Biochemist: The target is a bacterial UPF0173 metal-dependent hydrolase, DesyoDRAFT_3367, and the site consists mostly of loops.
Target sequence: MRIHFHGHACFEIEGEAGRILIDPFLTGNPSATAKPEDFTHLDAILVTHGHSDHLGDAIQLSKQTEAPIIAVFELANYCQSRGAKTHAMHIGGKHQFPFGWIKLTQALHGSGIENPDGETIYGGLACGFLLQVEGKWLYHAGDTGLFGDMELIGRRYPIEVAMLPIGDNFVMGVEEAVHASLLLRPKVVIPMHYNTFPVIVQDVKEFLHLLQRRVPESRGQALKPGDVYEV
Starting minibinder: QRRKSKGEQYLEAAEKLAARNPFLVVAVAQEMMKAGYPPTKEDIRAMLRILERNARKISARERLMAESWLEKLLEEN

The predicted pose of the binder on its target:
Amino acid sequence: MRIHFHGHACFEIEGEAGRILIDPFLTGNPSATAKPEDFTHLDAILVTHGHSDHLGDAIQLSKQTEAPIIAVFELANYCQSRGAKTHAMHIGGKHQFPFGWIKLTQALHGSGIENPDGETIYGGLACGFLLQVEGKWLYHAGDTGLFGDMELIGRRYPIEVAMLPIGDNFVMGVEEAVHASLLLRPKVVIPMHYNTFPVIVQDVKEFLHLLQRRVPESRGQALKPGDVYEV
Amino acid sequence: QRRKSKGEQYLEAAEKLAARNPFLVVAVAQEMMKAGYPPTKEDIRAMLRILERNARKISARERLMAESWLEKLLEEN
């Protein structure tokens, strides 16, 4: 399978049985090279929480491709009310799709959806995703701080690739993302949610170096927007 | 009817979109660059003022992100 990085937290999982897009912030993403119209076929759209830099173009993409948005209950209901196809789930639950398993994990973040009139709509809890595609587990943490139950996740699921935020300010910084890797014990770590905007600038080489020293059983793999990682 | 310049059309789009989502102002700036009409310093300052005028209607987090990007673009021009 192939993992395409589209910038910020947007990943595309290309497997034999399906094509999955996660946190499709494309329009207004200064790092993105892909556009919503580039996606003519998707089997699922995963959204970790209701912030505009993650929900992004998901509703448009669902209408365009007929792919369901998979999200926590409240966020899925919001998307459905806007005409999207949805499959509602909640934290801790899992469901088997034709392309594999999707499980929602906890994330330490907010999920408020901005209304055009300035009111925040309750988007439920923020989540991360575990995906089993082609027999391999992938972990997209979403936006999160460090939490101890990442150890439980790593003990229960053999994570091939973890996509972890490192941008600091709103999410884990470099040191905490390295600690998260120690708890999760993935084979590969792809850092995300950094350098999209000046407020979340990080030196990715510092992350890779610290990961190699403190979690030598994990390999750091930095991707640039447009890059493809072969799993 | 008077035909508006491309720059005027882009700034009008940014004004209409800012209250919905501050990242759409960033999208307008990117579209100007892709179309061969990179925003001038004056255009970028106008976009920053558009975000400021809409501050009561938009997320402080998203405003901070969008403004920091526009401010960096202003400094690089």

Structural biologist: All structures and outcomes here are computed, not measured. Each trial makes substitutions in the reference, the best binder so far.

Biochemist: Trial 1 changes E to M at position 62 and S to K at 68. E62 hydrogen-bonds to target S52; S68 rests on target P198. Does the modelled complex tighten or loosen?

Structural biologist: It loosens greatly, with no reliable placement for the binder. Lost hydrogen bonds or crowding by lysine could be responsible.

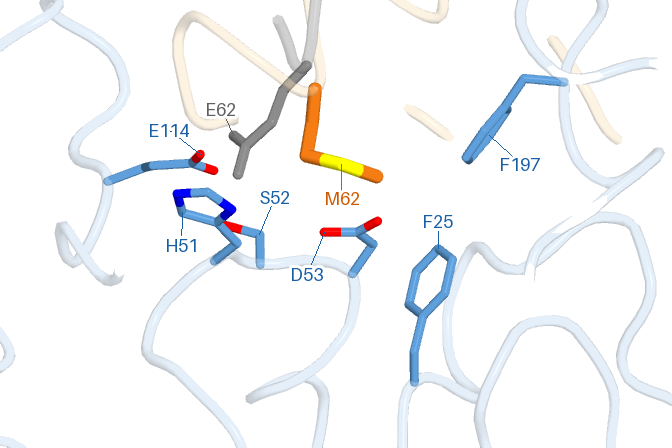
E to M at position 62 near target S52 and D53, with old side chains gray, new ones orange and target residues blue. The close-ups each come from a single predicted structure, whose polar contacts are dashed; the text goes by what most predictions agree on, which may be fewer bonds.

Biochemist: Trial 2 changes F to Y at position 23, Q to E at 30, R to K at 61 and M to S at 65. F23 and M65 meet target F197, Q30 contacts target P30, and R61 forms a salt bridge with target D53. Should I expect a boost?

Structural biologist: No, expect a steep decline and no dependable pose. Serine probably cannot replace methionine's hydrophobic packing, though no substitution is isolated.

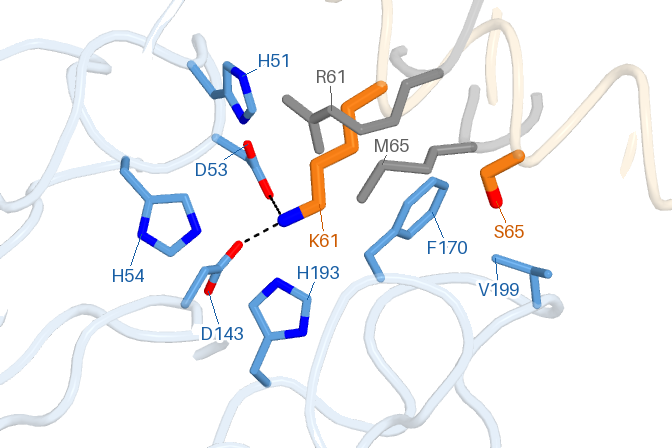
R to K at position 61 and M to S at 65, near target D53 and F170.

Biochemist: Trial 3 changes F to M at position 23, V to T at 26, S to G at 59 and E to M at 62. The originals contact target F25, P30, E114 and S52, respectively. Is recognition compromised?

Structural biologist: Yes, predicted recognition falls, and placement is uncertain. Losing the ring and making position 26 polar may weaken packing.

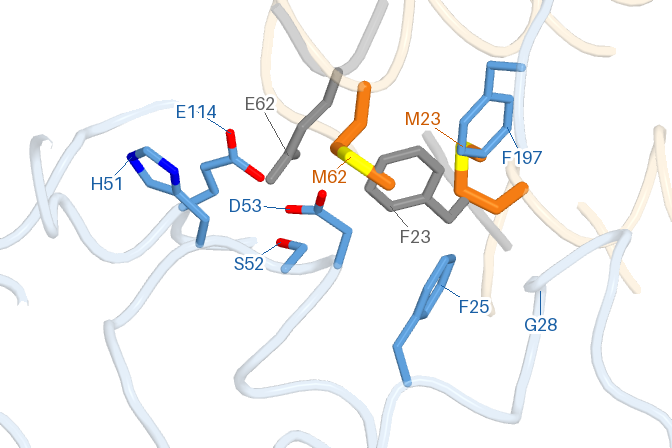
F to M at position 23 and E to M at 62, near target F25 and S52.

Biochemist: Trial 4 changes N to Q at position 21 and F to E at 23. N21 grazes target S52; F23 lies against target F25, D53 and F197. Tighter or looser?

Structural biologist: Much looser in the model, without a credible pose. A carboxylate probably sits poorly between aromatic rings and an aspartate.

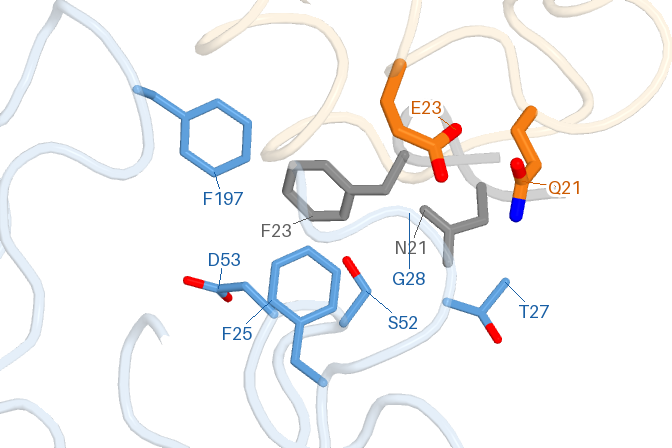
N to Q at position 21 and F to E at 23, near target F25 and D53.

Biochemist: Trial 5 changes E to T at position 62 and M to I at 65. The originals contact the target at S52 and at F170 and F197, respectively. Is a boost likely?

Structural biologist: No, expect a large drop, with placement unresolved. Both newcomers branch near the backbone, which may suit this helix and its packing poorly.

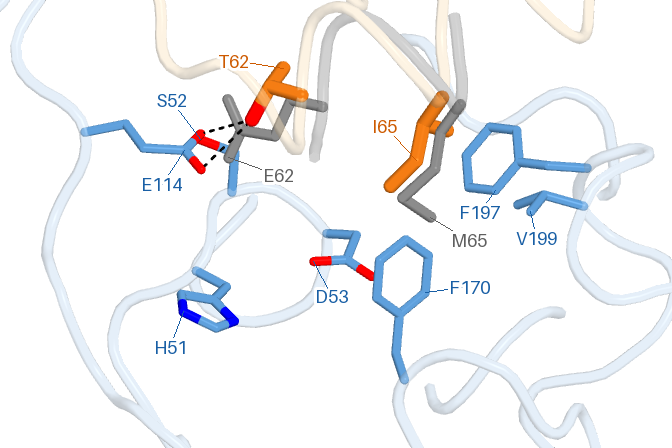
E to T at position 62 and M to I at 65, near target S52 and F170.

Biochemist: Trial 6 changes A to G at position 19, L to M at 24, A to S at 27 and R to E at 61. The first three skim target P116, T27 and G28, respectively; R61 engages target H51, D53 and F170. Does recognition suffer?

Structural biologist: Yes, it is predicted to decline. M24 now leans on target T27, and S59 hydrogen-bonds to target E114 through the backbone. E61 keeps target F170 but loses the H51 hydrogen bond and D53 salt bridge, which probably outweighs those gains.

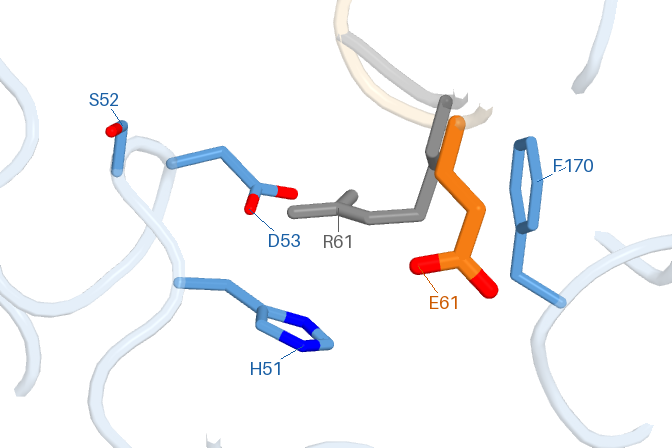
R to E at position 61, near target H51, D53 and F170.

Biochemist: Trial 7 changes N to G at position 21 and K to E at 34. The originals only brush target S52 and K35, respectively. Which way does the complex go?

Structural biologist: The modelled complex tightens greatly, and this becomes the reference. E34 forms a salt bridge with target K35, G21 has no lasting contact, and binder Q30 leaves target P30. Replacing like charges with opposite ones plausibly helps, but the glycine may contribute too.

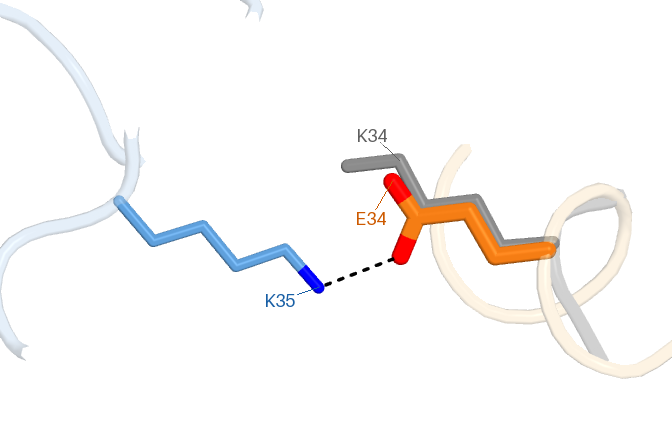
K to E at position 34, beside target K35.

Biochemist: Trial 8 changes A to V at position 19, S to K at 59, E to N at 62 and M to V at 65. The originals touch target P116, E114, S52 and F170, respectively. Should binding improve?

Structural biologist: No, expect a sharp decline and no trustworthy pose. Valine may be too short to replace methionine against the target's rings.

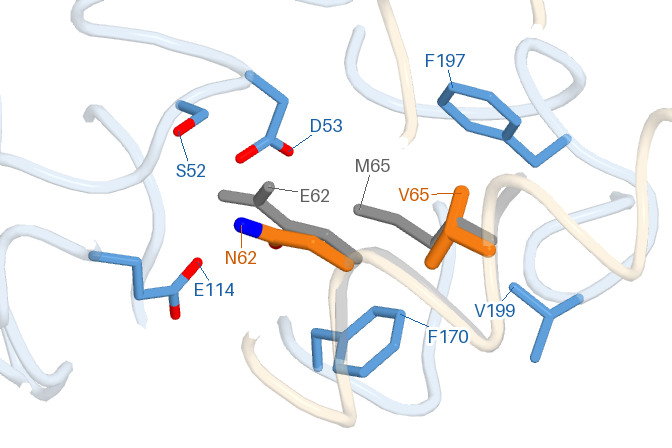
E to N at position 62 and M to V at 65, overlaid on the reference pose near target S52 and F170.

Biochemist: Trial 9 changes R to I at position 20, F to A at 23, E to G at 34 and K to Q at 72. The originals meet target P116, F25, K35 and P198, respectively. Is recognition compromised?

Structural biologist: Yes, severely in the prediction, and no pose is convincing. Removing both the ring and the salt bridge is a likely cause.

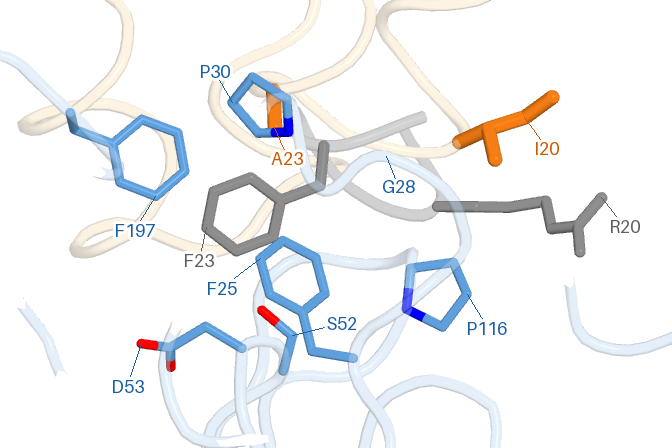
R to I at position 20 and F to A at 23, near target P116 and F25.

Biochemist: Trial 10 changes F to M at position 23 and A to E at 27. F23 contacts target F25 and F197; A27 skims target T27 and G28. Does the complex tighten?

Structural biologist: The model loosens it greatly, leaving placement uncertain. Methionine lacks the flat ring, and glutamate may crowd the target's loop.

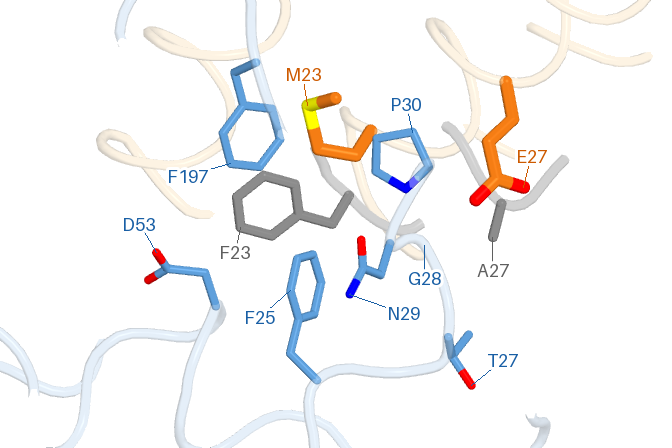
F to M at position 23 and A to E at 27, near target F25 and G28.

Biochemist: Trial 11 changes E to Y at position 34, S to Y at 59, E to H at 62 and S to W at 68. The originals contact target K35, E114, S52 and P198, respectively. Should I expect a boost?

Structural biologist: No, expect much weaker binding, with no reliable pose. The acid facing target K35 is gone, and big rings may not fit where serines sat.

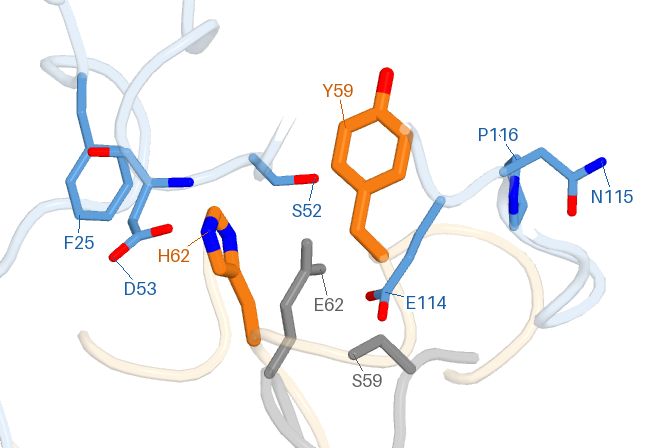
S to Y at position 59 and E to H at 62, near target E114 and S52.

Biochemist: Trial 12 changes R to Y at position 20, R to V at 61, W to L at 69 and K to T at 72. The originals touch target P116, D53, P30 and P198, respectively. Is recognition harmed?

Structural biologist: Yes, predicted recognition drops steeply, with placement unresolved. Valine cannot pair with aspartate, and smaller side chains probably cover the prolines poorly.

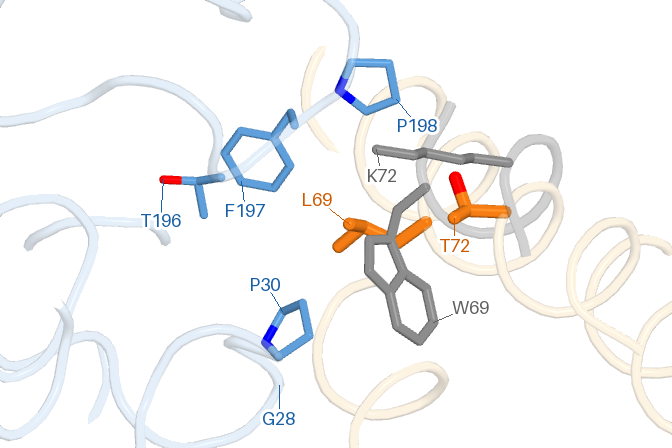
W to L at position 69 and K to T at 72, near target P30 and P198.

Biochemist: Trial 13 changes A to P at position 27 and S to A at 59. A27 grazes target T27 and G28; S59 rests against target E114. Tighter or looser?

Structural biologist: Far looser in the model, without a dependable pose. Proline may distort the binder's second helix, though the lost hydroxyl could also matter.

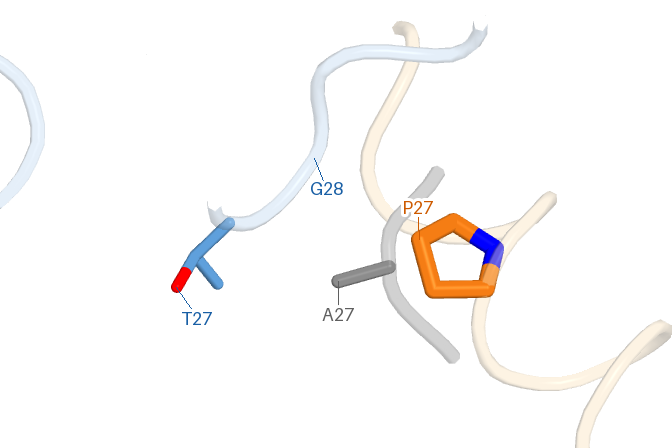
A to P at position 27, overlaid on the reference pose near target T27 and G28.

Biochemist: Trial 14 changes F to L at position 23, Q to F at 30, K to Y at 57 and S to D at 68. The originals contact target F25, the N29 backbone, the G118 backbone and P198, respectively. Is a gain likely?

Structural biologist: No, expect a large loss and uncertain placement. Every replacement of F23 has accompanied a decline, suggesting its ring matters, although it never changes alone.

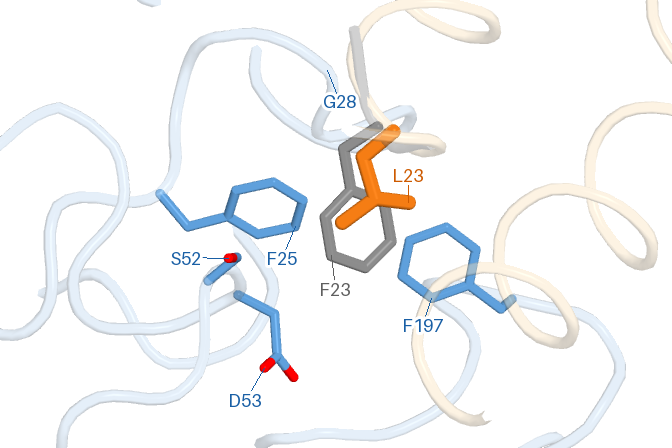
F to L at position 23, overlaid on the reference pose near target F25 and F197.

Biochemist: Trial 15 changes E to Q at position 34, I to N at 58, E to N at 62 and M to W at 65. The originals touch target K35, G118, S52 and F170, respectively. Does recognition suffer?

Structural biologist: Yes, badly in the prediction, with no credible pose. Glutamine lacks the salt bridge's charge, and tryptophan may overfill methionine's space.

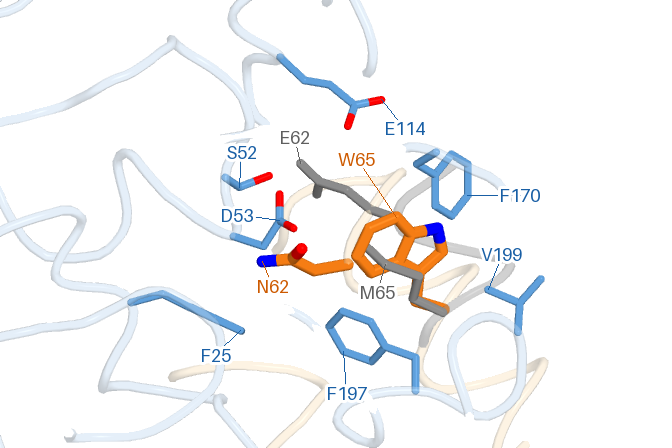
E to N at position 62 and M to W at 65, near target S52 and F170.

Biochemist: Trial 16 changes A to S at position 19, Q to I at 30, R to S at 56 and E to S at 62. A19 and R56 brush target P116 and G118, respectively. Q30 hydrogen-bonds to the target's N29 backbone, and E62 to target S52 while lying near target E114. Does the complex tighten or loosen?

Structural biologist: The modelled complex tightens, making this the reference. I30 lies against target G28 and P30, S62 hydrogen-bonds to target E114, and R61 gains a salt bridge with target D143. S19 and S56 remain marginal. Better packing and relieved repulsion may both help, but removing the charge is no guarantee, since the other replacements of E62 accompanied declines.

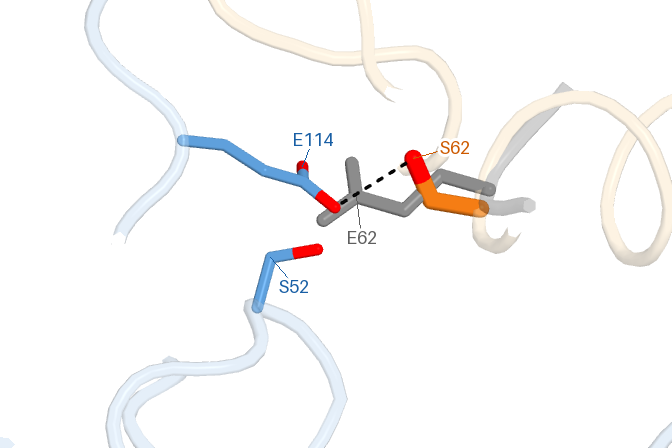
E to S at position 62, near target S52 and E114.

Biochemist: Which design is best overall?

Structural biologist: That one, combining trials 7 and 16. It has a confidently modelled interface and is predicted to bind far better than the start.
Final sequence: QRRKSKGEQYLEAAEKLASRGPFLVVAVAIEMMEAGYPPTKEDIRAMLRILERNASKISARSRLMAESWLEKLLEEN

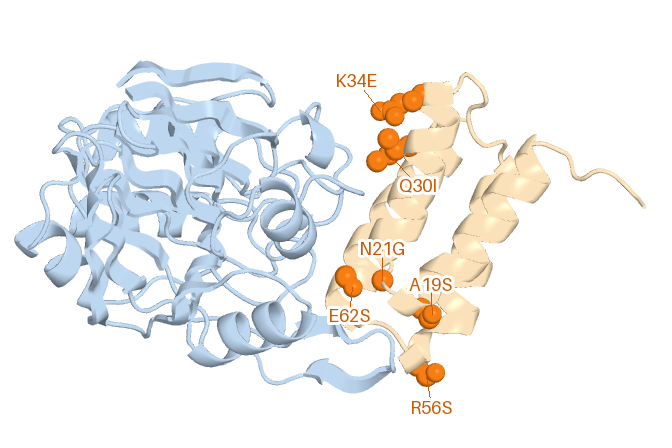
The final complex, with the target pale blue, the binder pale orange and side chains that differ from the start as orange spheres.

Biochemist: What does this target want from a binder?

Structural biologist: The predictions favor a hydrophobic center: binder F23 against target F25 and F197, M65 against target F170 and F197, and L64 against target V199. Binder V26, I30 and W69 cover target P30, while S68, W69 and K72 meet target P198.

They also favor matched polar partners: arginine at binder position 61 for target H51, D53 and D143, glutamate at 34 for target K35, and small hydroxyl side chains at 59 and 62 near target E114.

They argue against replacing F23, M65 or R61, removing the acid at 34, putting proline or glutamate at 27, and enlarging the serines at 59 and 68. Because substitutions always come in groups, each of these preferences remains an inference.